# Changing a minibinder against a rubrerythrin domain protein

The starting design is an 88-residue minibinder with four helices, set against a largely helical target, a rubrerythrin diiron-binding domain-containing protein from Eubacteriales. All structures and binding outcomes here are computed, and none has been measured.

Target sequence: MDALNYLYLALEDKIANQSFYNHFSVRITNPVVREFFTRLRDEEMAHISALQKEIIAIEAKPFPVNIISPKFKV

Starting design: DDDEAERLVDAYDARFRRIIRRMAREADDEESVRRFARRLRALFFALGDEIARLAEEGGDDDADDVLFEFREHAARRPSMAFVRRLEQ

Co-folded model of the target and the binder:
């Protein structure tokens, strides 16, 4: 598994994490813990964006090829 | 304390962002990807332990349920399963 594929895997897991935090935030009666889950839920959107940024940066890297082609495949 | 929750989430966010940026820049083989993934797993489980600690300190009996549900959720995440064999 390379870095790109792992980051895609982590991206999908962050979506699941957001749902988990939201579900758990409505079950918890302790207000400090509930606030923590609420903040975590909101932070997962920022983590999704951060993962997408790193994925885009990897995908934008130039190809190490000896022959330059304007089209690799149609 | 509301400030404690904010500090914990901010620290988690900063560590997460640093690890994924370093993975994207520095990981060049499967073992290096696995090393960064272990760091992310460790960060995530530390977050779960902190959640359980906060629940226990508040005098709430939810602490065991929180930790159990968090670990069950984590076990279902493919990114965590990738490094699971080193969990011993």
């Amino acid at each position: 598994m390379d870095a790109l594929n792992y980051l895609y895997l982590a991206l999908e897991d962050k979506i699941a994490n957001q749902s988990f935090y939201n579900h758990f935030s409505v079950r918890i009666t302790n207000p400090v813990v509930r606030e923590f889950f609420t903040r975590l839920r909101d932070e997962e959107m920022a983590h999704i964006s951060a993962l997408q940024k790193e994925i885009i940066a990897i995908e934008a890297k130039p190809f190490p090829v000896n022959i330059i082609s304007p089209k690799f495949k149609v | 304390d509301d400030d404690e929750a904010e500090r914990l989430v901010d620290a988690y966010d900063a560590r997460f962002r640093r690890i994924i940026r370093r993975m994207a820049r520095e990981a060049d083989d499967e073992e290096s990807v696995r090393r960064f993934a272990r760091r992310l797993r460790a960060l995530f489980f530390a977050l779960g332990d902190e959640i359980a600690r906060l629940a226990e300190e508040g005098g709430d009996d939810d602490a065991d349920d929180v930790l159990f549900e968090f670990r069950e959720h984590a076990a279902r995440r493919p990114s965590m399963a990738f490094v699971r064999r080193l969990e011993q």

The binder's first helix runs along the target from F36 past H47 to I58. Its second spans target Y6 and F36, its third covers target F20 and F24, and its short fourth lies by target Y6 and L9. Each step alters the template, meaning the best design so far, and is compared with it.

## Y12D

The Y12D variant is a keeper, predicted to bind the target better. In the first helix, binder Y12 hydrogen-bonds to target K14 and rests against target L40 and H47, whereas the small aspartate only grazes H47. Elsewhere, binder E6 gains a salt bridge to target R39 and some packing shifts. Removing the ring may let the helices settle better, though the contacts give no clear explanation. The template now carries D12.

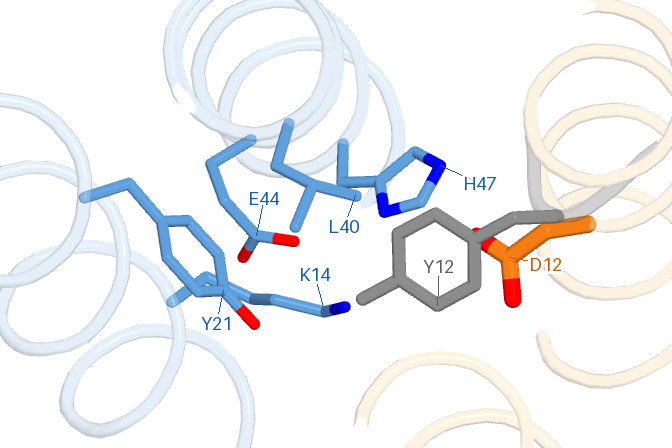
Y12D, with the old side chain in gray, the new one in orange, and target residues including K14, L40 and H47 in blue. Dashes in these pictures mark polar contacts in a single prediction; the description keeps to bonds found in a majority of the models.

## E30K and R77K

Here is the call for E30K with R77K: predicted binding is sharply down. In the second helix, binder E30 only brushes target M1 in this template, and lysine finds no stable partner. Binder R77, in a loop, lies against target D13 and A16, while K77 keeps only D13. Either the charge reversal or the shorter loop side chain could be responsible. Neither is kept.

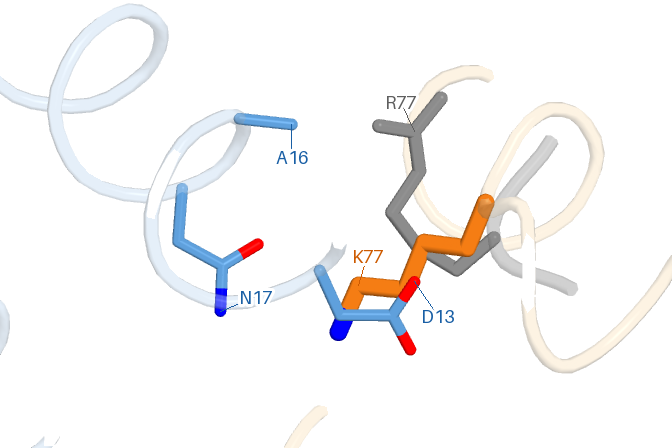
R77K beside target D13, A16 and N17.

## D1M and S79L

Against the target, D1M with S79L makes for a better predicted binder. At the binder's tip, D1 has no lasting contact, but methionine lies against target E35, F36 and R39, with a backbone hydrogen bond to E35. In the fourth helix, L79 gives up serine's side-chain hydrogen bond to target D13 but keeps the backbone one, and its packing moves from target Y6 and L9 to L9 and A10.

Both changes plausibly bury more nonpolar surface, although their shares cannot be separated. Both join the template.

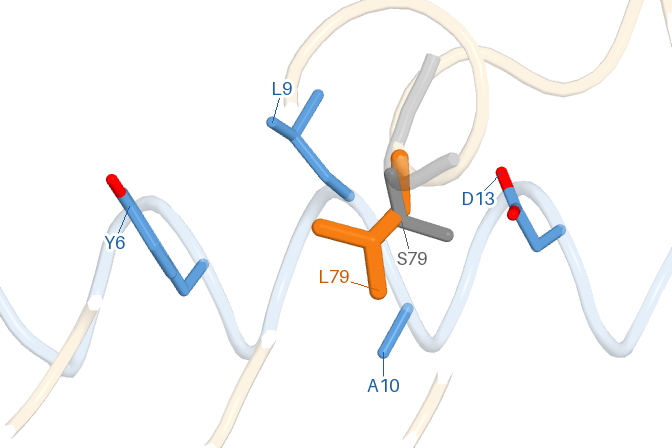
S79L among target Y6, L9, A10 and D13.

## D28P and P78R

After D28P and P78R, the binder is expected to hold the target far more loosely than the template does. Binder D28 is a loop residue with no regular target contact, and P78 starts the fourth helix against target E12. The variant cannot be placed reliably. Adding one proline and removing another may disturb the backbone, and the pair is discarded.

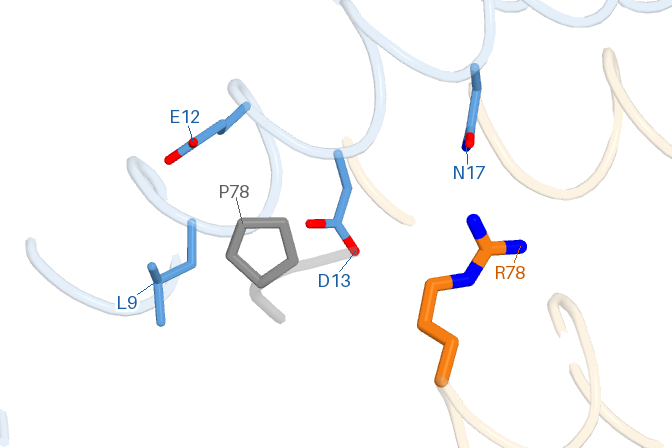
P78R overlaid on the template's pose, near target L9, E12, D13 and N17.

## G58Y

The G58Y variant brings no predicted gain or loss. At the end of the binder's second helix, glycine makes a backbone hydrogen bond to target N30, while tyrosine instead leans on target V32 and V33. The exchange appears roughly even, and the template keeps glycine.

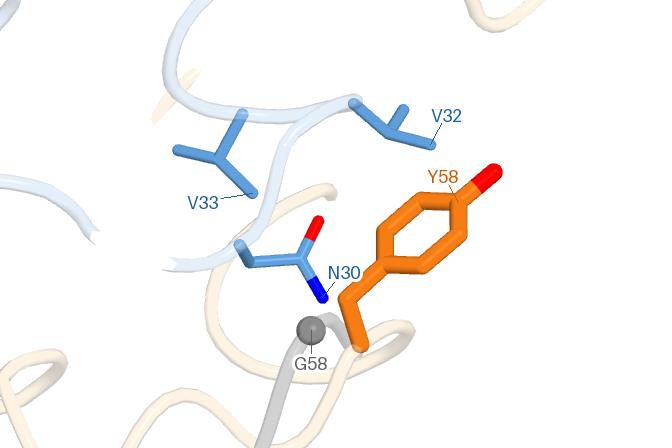
G58Y next to target N30, V32 and V33.

## L47F

For L47F, the call is that predicted binding falls steeply. Binder L47, in the second helix, meets target L40, and with phenylalanine no dependable pose emerges. Both side chains are hydrophobic, so the site probably depends on leucine's size and shape. Leucine stays.

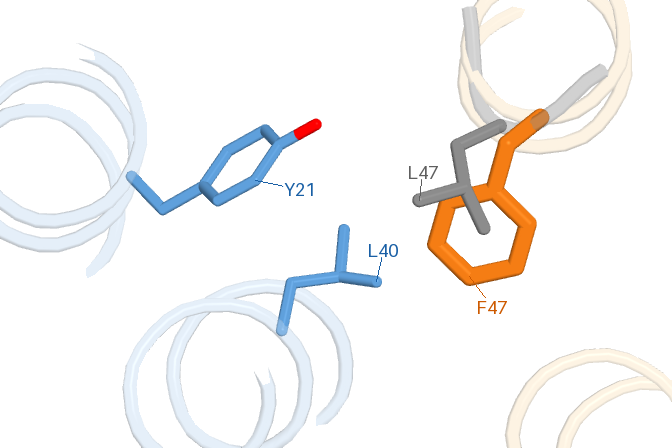
L47F with target Y21 and L40.

## D60V and V66I

Together, D60V and V66I make for an essentially unchanged binder in the prediction. Binder loop residue 60 moves from target I28 to N30 and V33. In the third helix, I66 keeps valine's contact with target F24 but trades F37 for I28. Binder D65 loses its salt bridge to target R27, perhaps offsetting any benefit from the added nonpolar surface. Neither change is adopted.

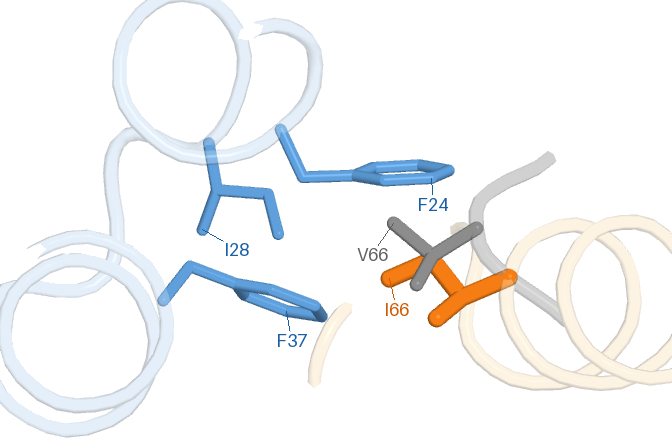
V66I facing target F24, I28 and F37.

## E30R

After E30R, the binder's modelled hold on the target is much looser than the template's. Binder E30 now hydrogen-bonds to the backbone of target M1, and the arginine variant has no convincing placement. A carboxylate can accept a bond from a backbone NH, which neither arginine nor lysine can imitate. That may also account for the earlier E30K pair. Glutamate remains.

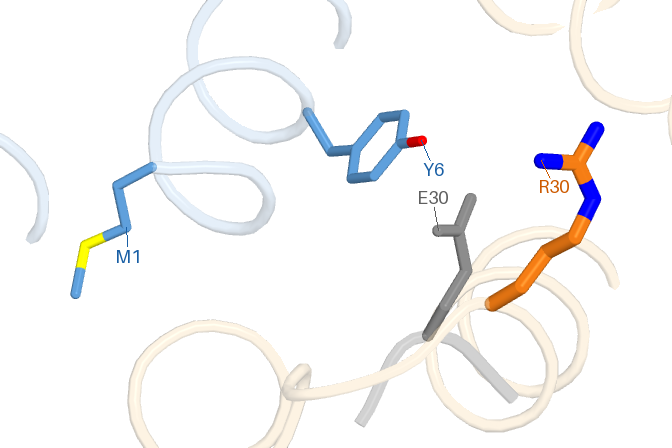
E30R near target M1 and Y6.

## H73L and P78R

The H73L and P78R variant is one to drop, with far weaker predicted binding. In the third helix, binder H73 sits against target A16 and F20 and hydrogen-bonds to N17, a bond leucine's side chain cannot make. Arginine again replaces the proline beside target E12. The pose is uncertain, and although P78R has now appeared in two damaging pairs, neither isolates it.

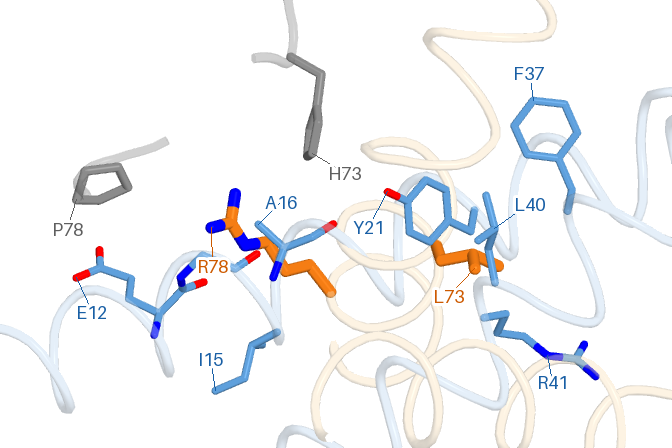
H73L and P78R overlaid on the template's pose, with target residues including E12, D13, A16 and Y21.

## V9I and V66I

The call for V9I with V66I is that predicted binding is about flat. In the first helix, binder I9 touches target F36 and R39 just as valine does. Binder I66 adds target I28 to F24 and F37, but the bridge from binder D65 to target R27 again disappears. Both sites seem to accept a slightly larger branched side chain, and the template keeps its valines.

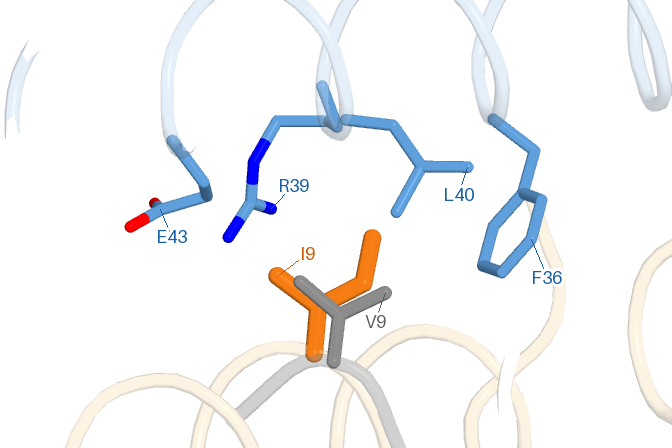
V9I beside target F36, R39, L40 and E43.

## R34M

R34M makes for a much worse predicted binder. In the second helix, binder R34 hardly reaches target Y6, and methionine makes no consistent contact. Binder A24 also slips off target E54. These small differences do not explain so large a loss, and the change is set aside.

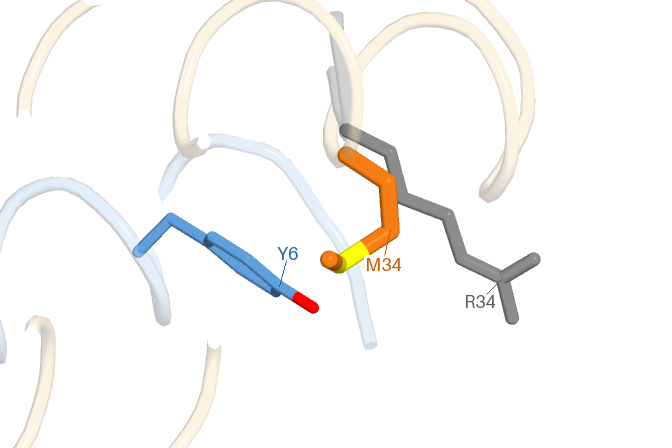
R34M near target Y6.

## D10A and A24L

After D10A and A24L, both in the first helix, the binder is expected to grip far less tightly than the template. Alanine cannot form the salt bridge from binder D10 to target R39, and leucine may crowd the spot where binder A24 meets target E54 and I58. With no trustworthy pose, either explanation remains possible. Neither change carries forward.

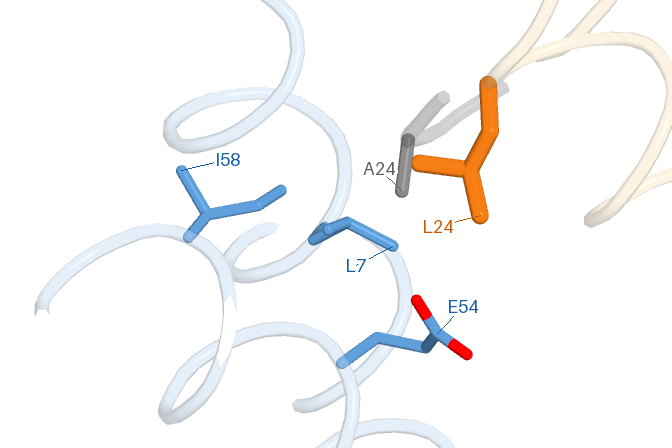
A24L facing target L7, E54 and I58.

## E50R and L79Q

The E50R and L79Q variant is a drop, predicted to bind much worse. Binder E50, in the second helix, rests on target F36, a contact arginine loses. Binder Q79 keeps the backbone bond to target D13, hydrogen-bonds to target Y6 and lies against Y6, A10 and D13, but leaves L9. The lost packing may outweigh the new polar bond, though neither change can be blamed alone.

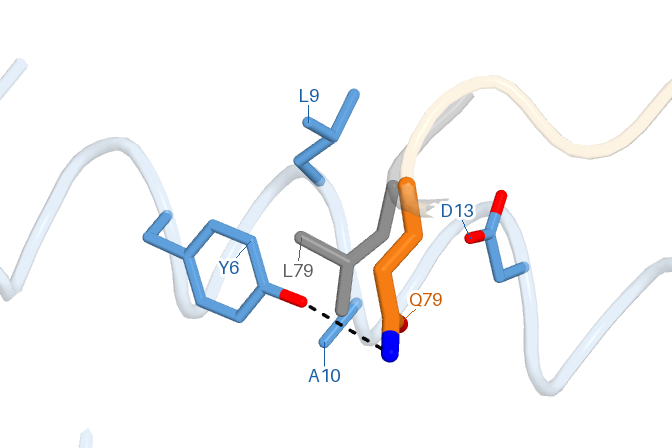
L79Q among target Y6, L9, A10 and D13.

## H73Q

Here is the call for H73Q: modelled binding is far down. Glutamine can form hydrogen bonds, yet the variant finds no reliable pose. Together with the H73L pair, this suggests that histidine's ring matters because it both fits against target A16 and F20 and presents a polar atom to N17. Histidine stays.

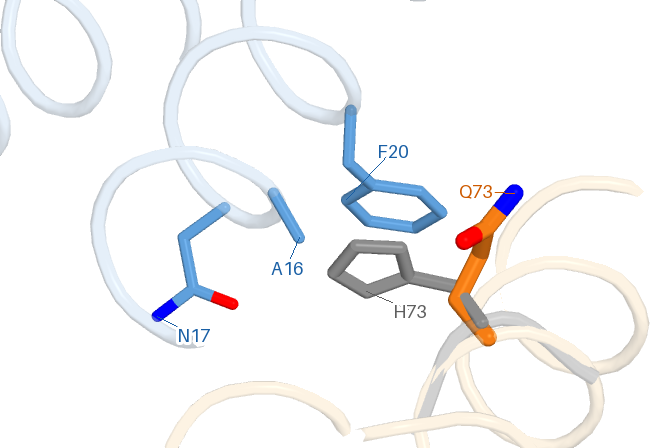
H73Q beside target A16, N17 and F20.

## V33R and L47M

V33R with L47M makes for a far poorer predicted binder. In the second helix, arginine puts a long, charged side chain where binder V33 nestles against target A3 and Y6, and methionine replaces the branched leucine facing target L40. The placement is unresolved, so poor fit at either site is only an inference. Both are rejected.

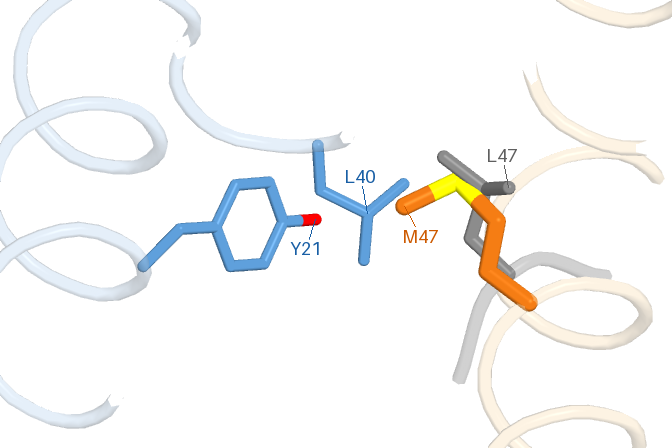
L47M with target Y21 and L40.

## E30Y

After E30Y, the computed hold is much looser than the template's. Tyrosine loses glutamate's bond to the backbone of target M1 and gains no steady replacement, while binder V33 comes away from target A3. Since tyrosine is neutral, the trouble at this position probably involves losing the carboxylate, beyond any effect of positive charge. E30 stays.

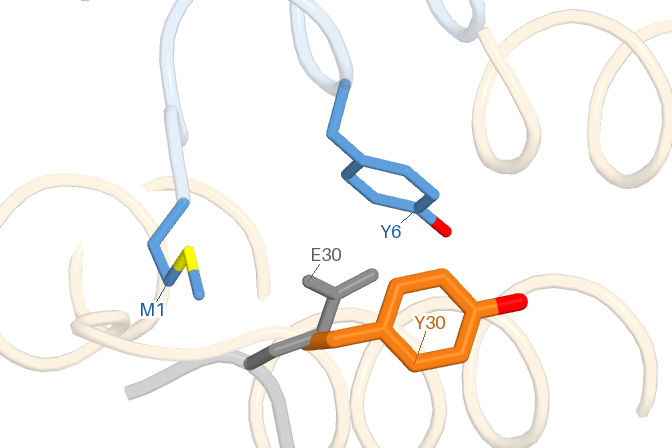
E30Y near target M1 and Y6.

## D12E and L47E

The D12E and L47E variant is a drop, with predicted binding far weaker. Binder D12 already lies near the like charge of target E43, and a longer acid could worsen the repulsion. Binder E47 would put a charge against nonpolar target L40. No credible pose is available to distinguish these possibilities.

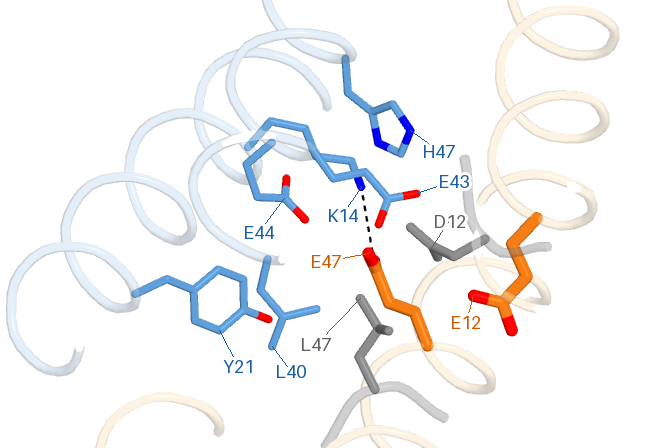
L47E and D12E with target residues including K14, L40, E43 and H47.

## What this target wants from a binder

The best design carries D1M, Y12D and S79L. It is predicted to bind far better than the start, with a confidently modelled interface.

Final design: MDDEAERLVDADDARFRRIIRRMAREADDEESVRRFARRLRALFFALGDEIARLAEEGGDDDADDVLFEFREHAARRPLMAFVRRLEQ

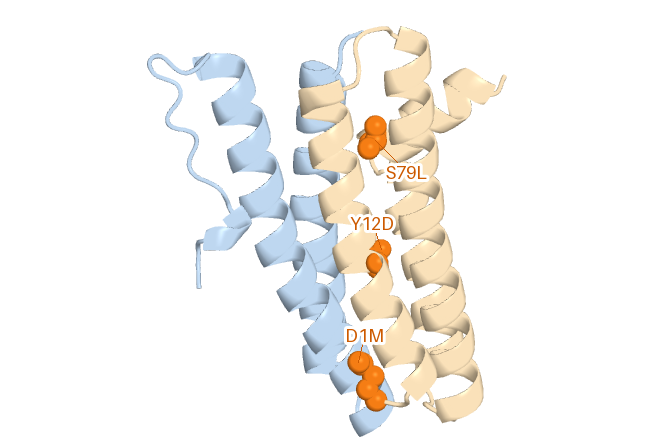
The whole final complex, with the target in pale blue, the binder in pale orange, and side chains that differ from the start as orange spheres.

The predictions favor well-fitted nonpolar side chains along the interface. Binder M1, V9, I51 and L54 gather around target F36, and binder L47 meets target L40. Binder F16 and I20 cover target L51, V33 meets target Y6, V66 and F70 cover target F24 and F20, and L79 sits on target L9 and A10. Several of these are never varied, so their importance is inferred from the pose.

Among polar residues, the predictions favor glutamate at binder position 30 for the target's M1 backbone, histidine at 73 for target N17, and aspartate over tyrosine at 12. They also favor keeping R34, for unclear reasons. Salt bridges to target R27, R39 and E54 complete the modelled interface.

Isoleucine at binder positions 9 and 66, tyrosine at 58 and valine at 60 look tolerated but bring no predicted gain. The changes to avoid are replacing E30, H73 or R34 and putting phenylalanine at 47. Other replacements of L47, arginine at 33 or 78, and leucine at 24 also deserve caution, though they appear only in pairs.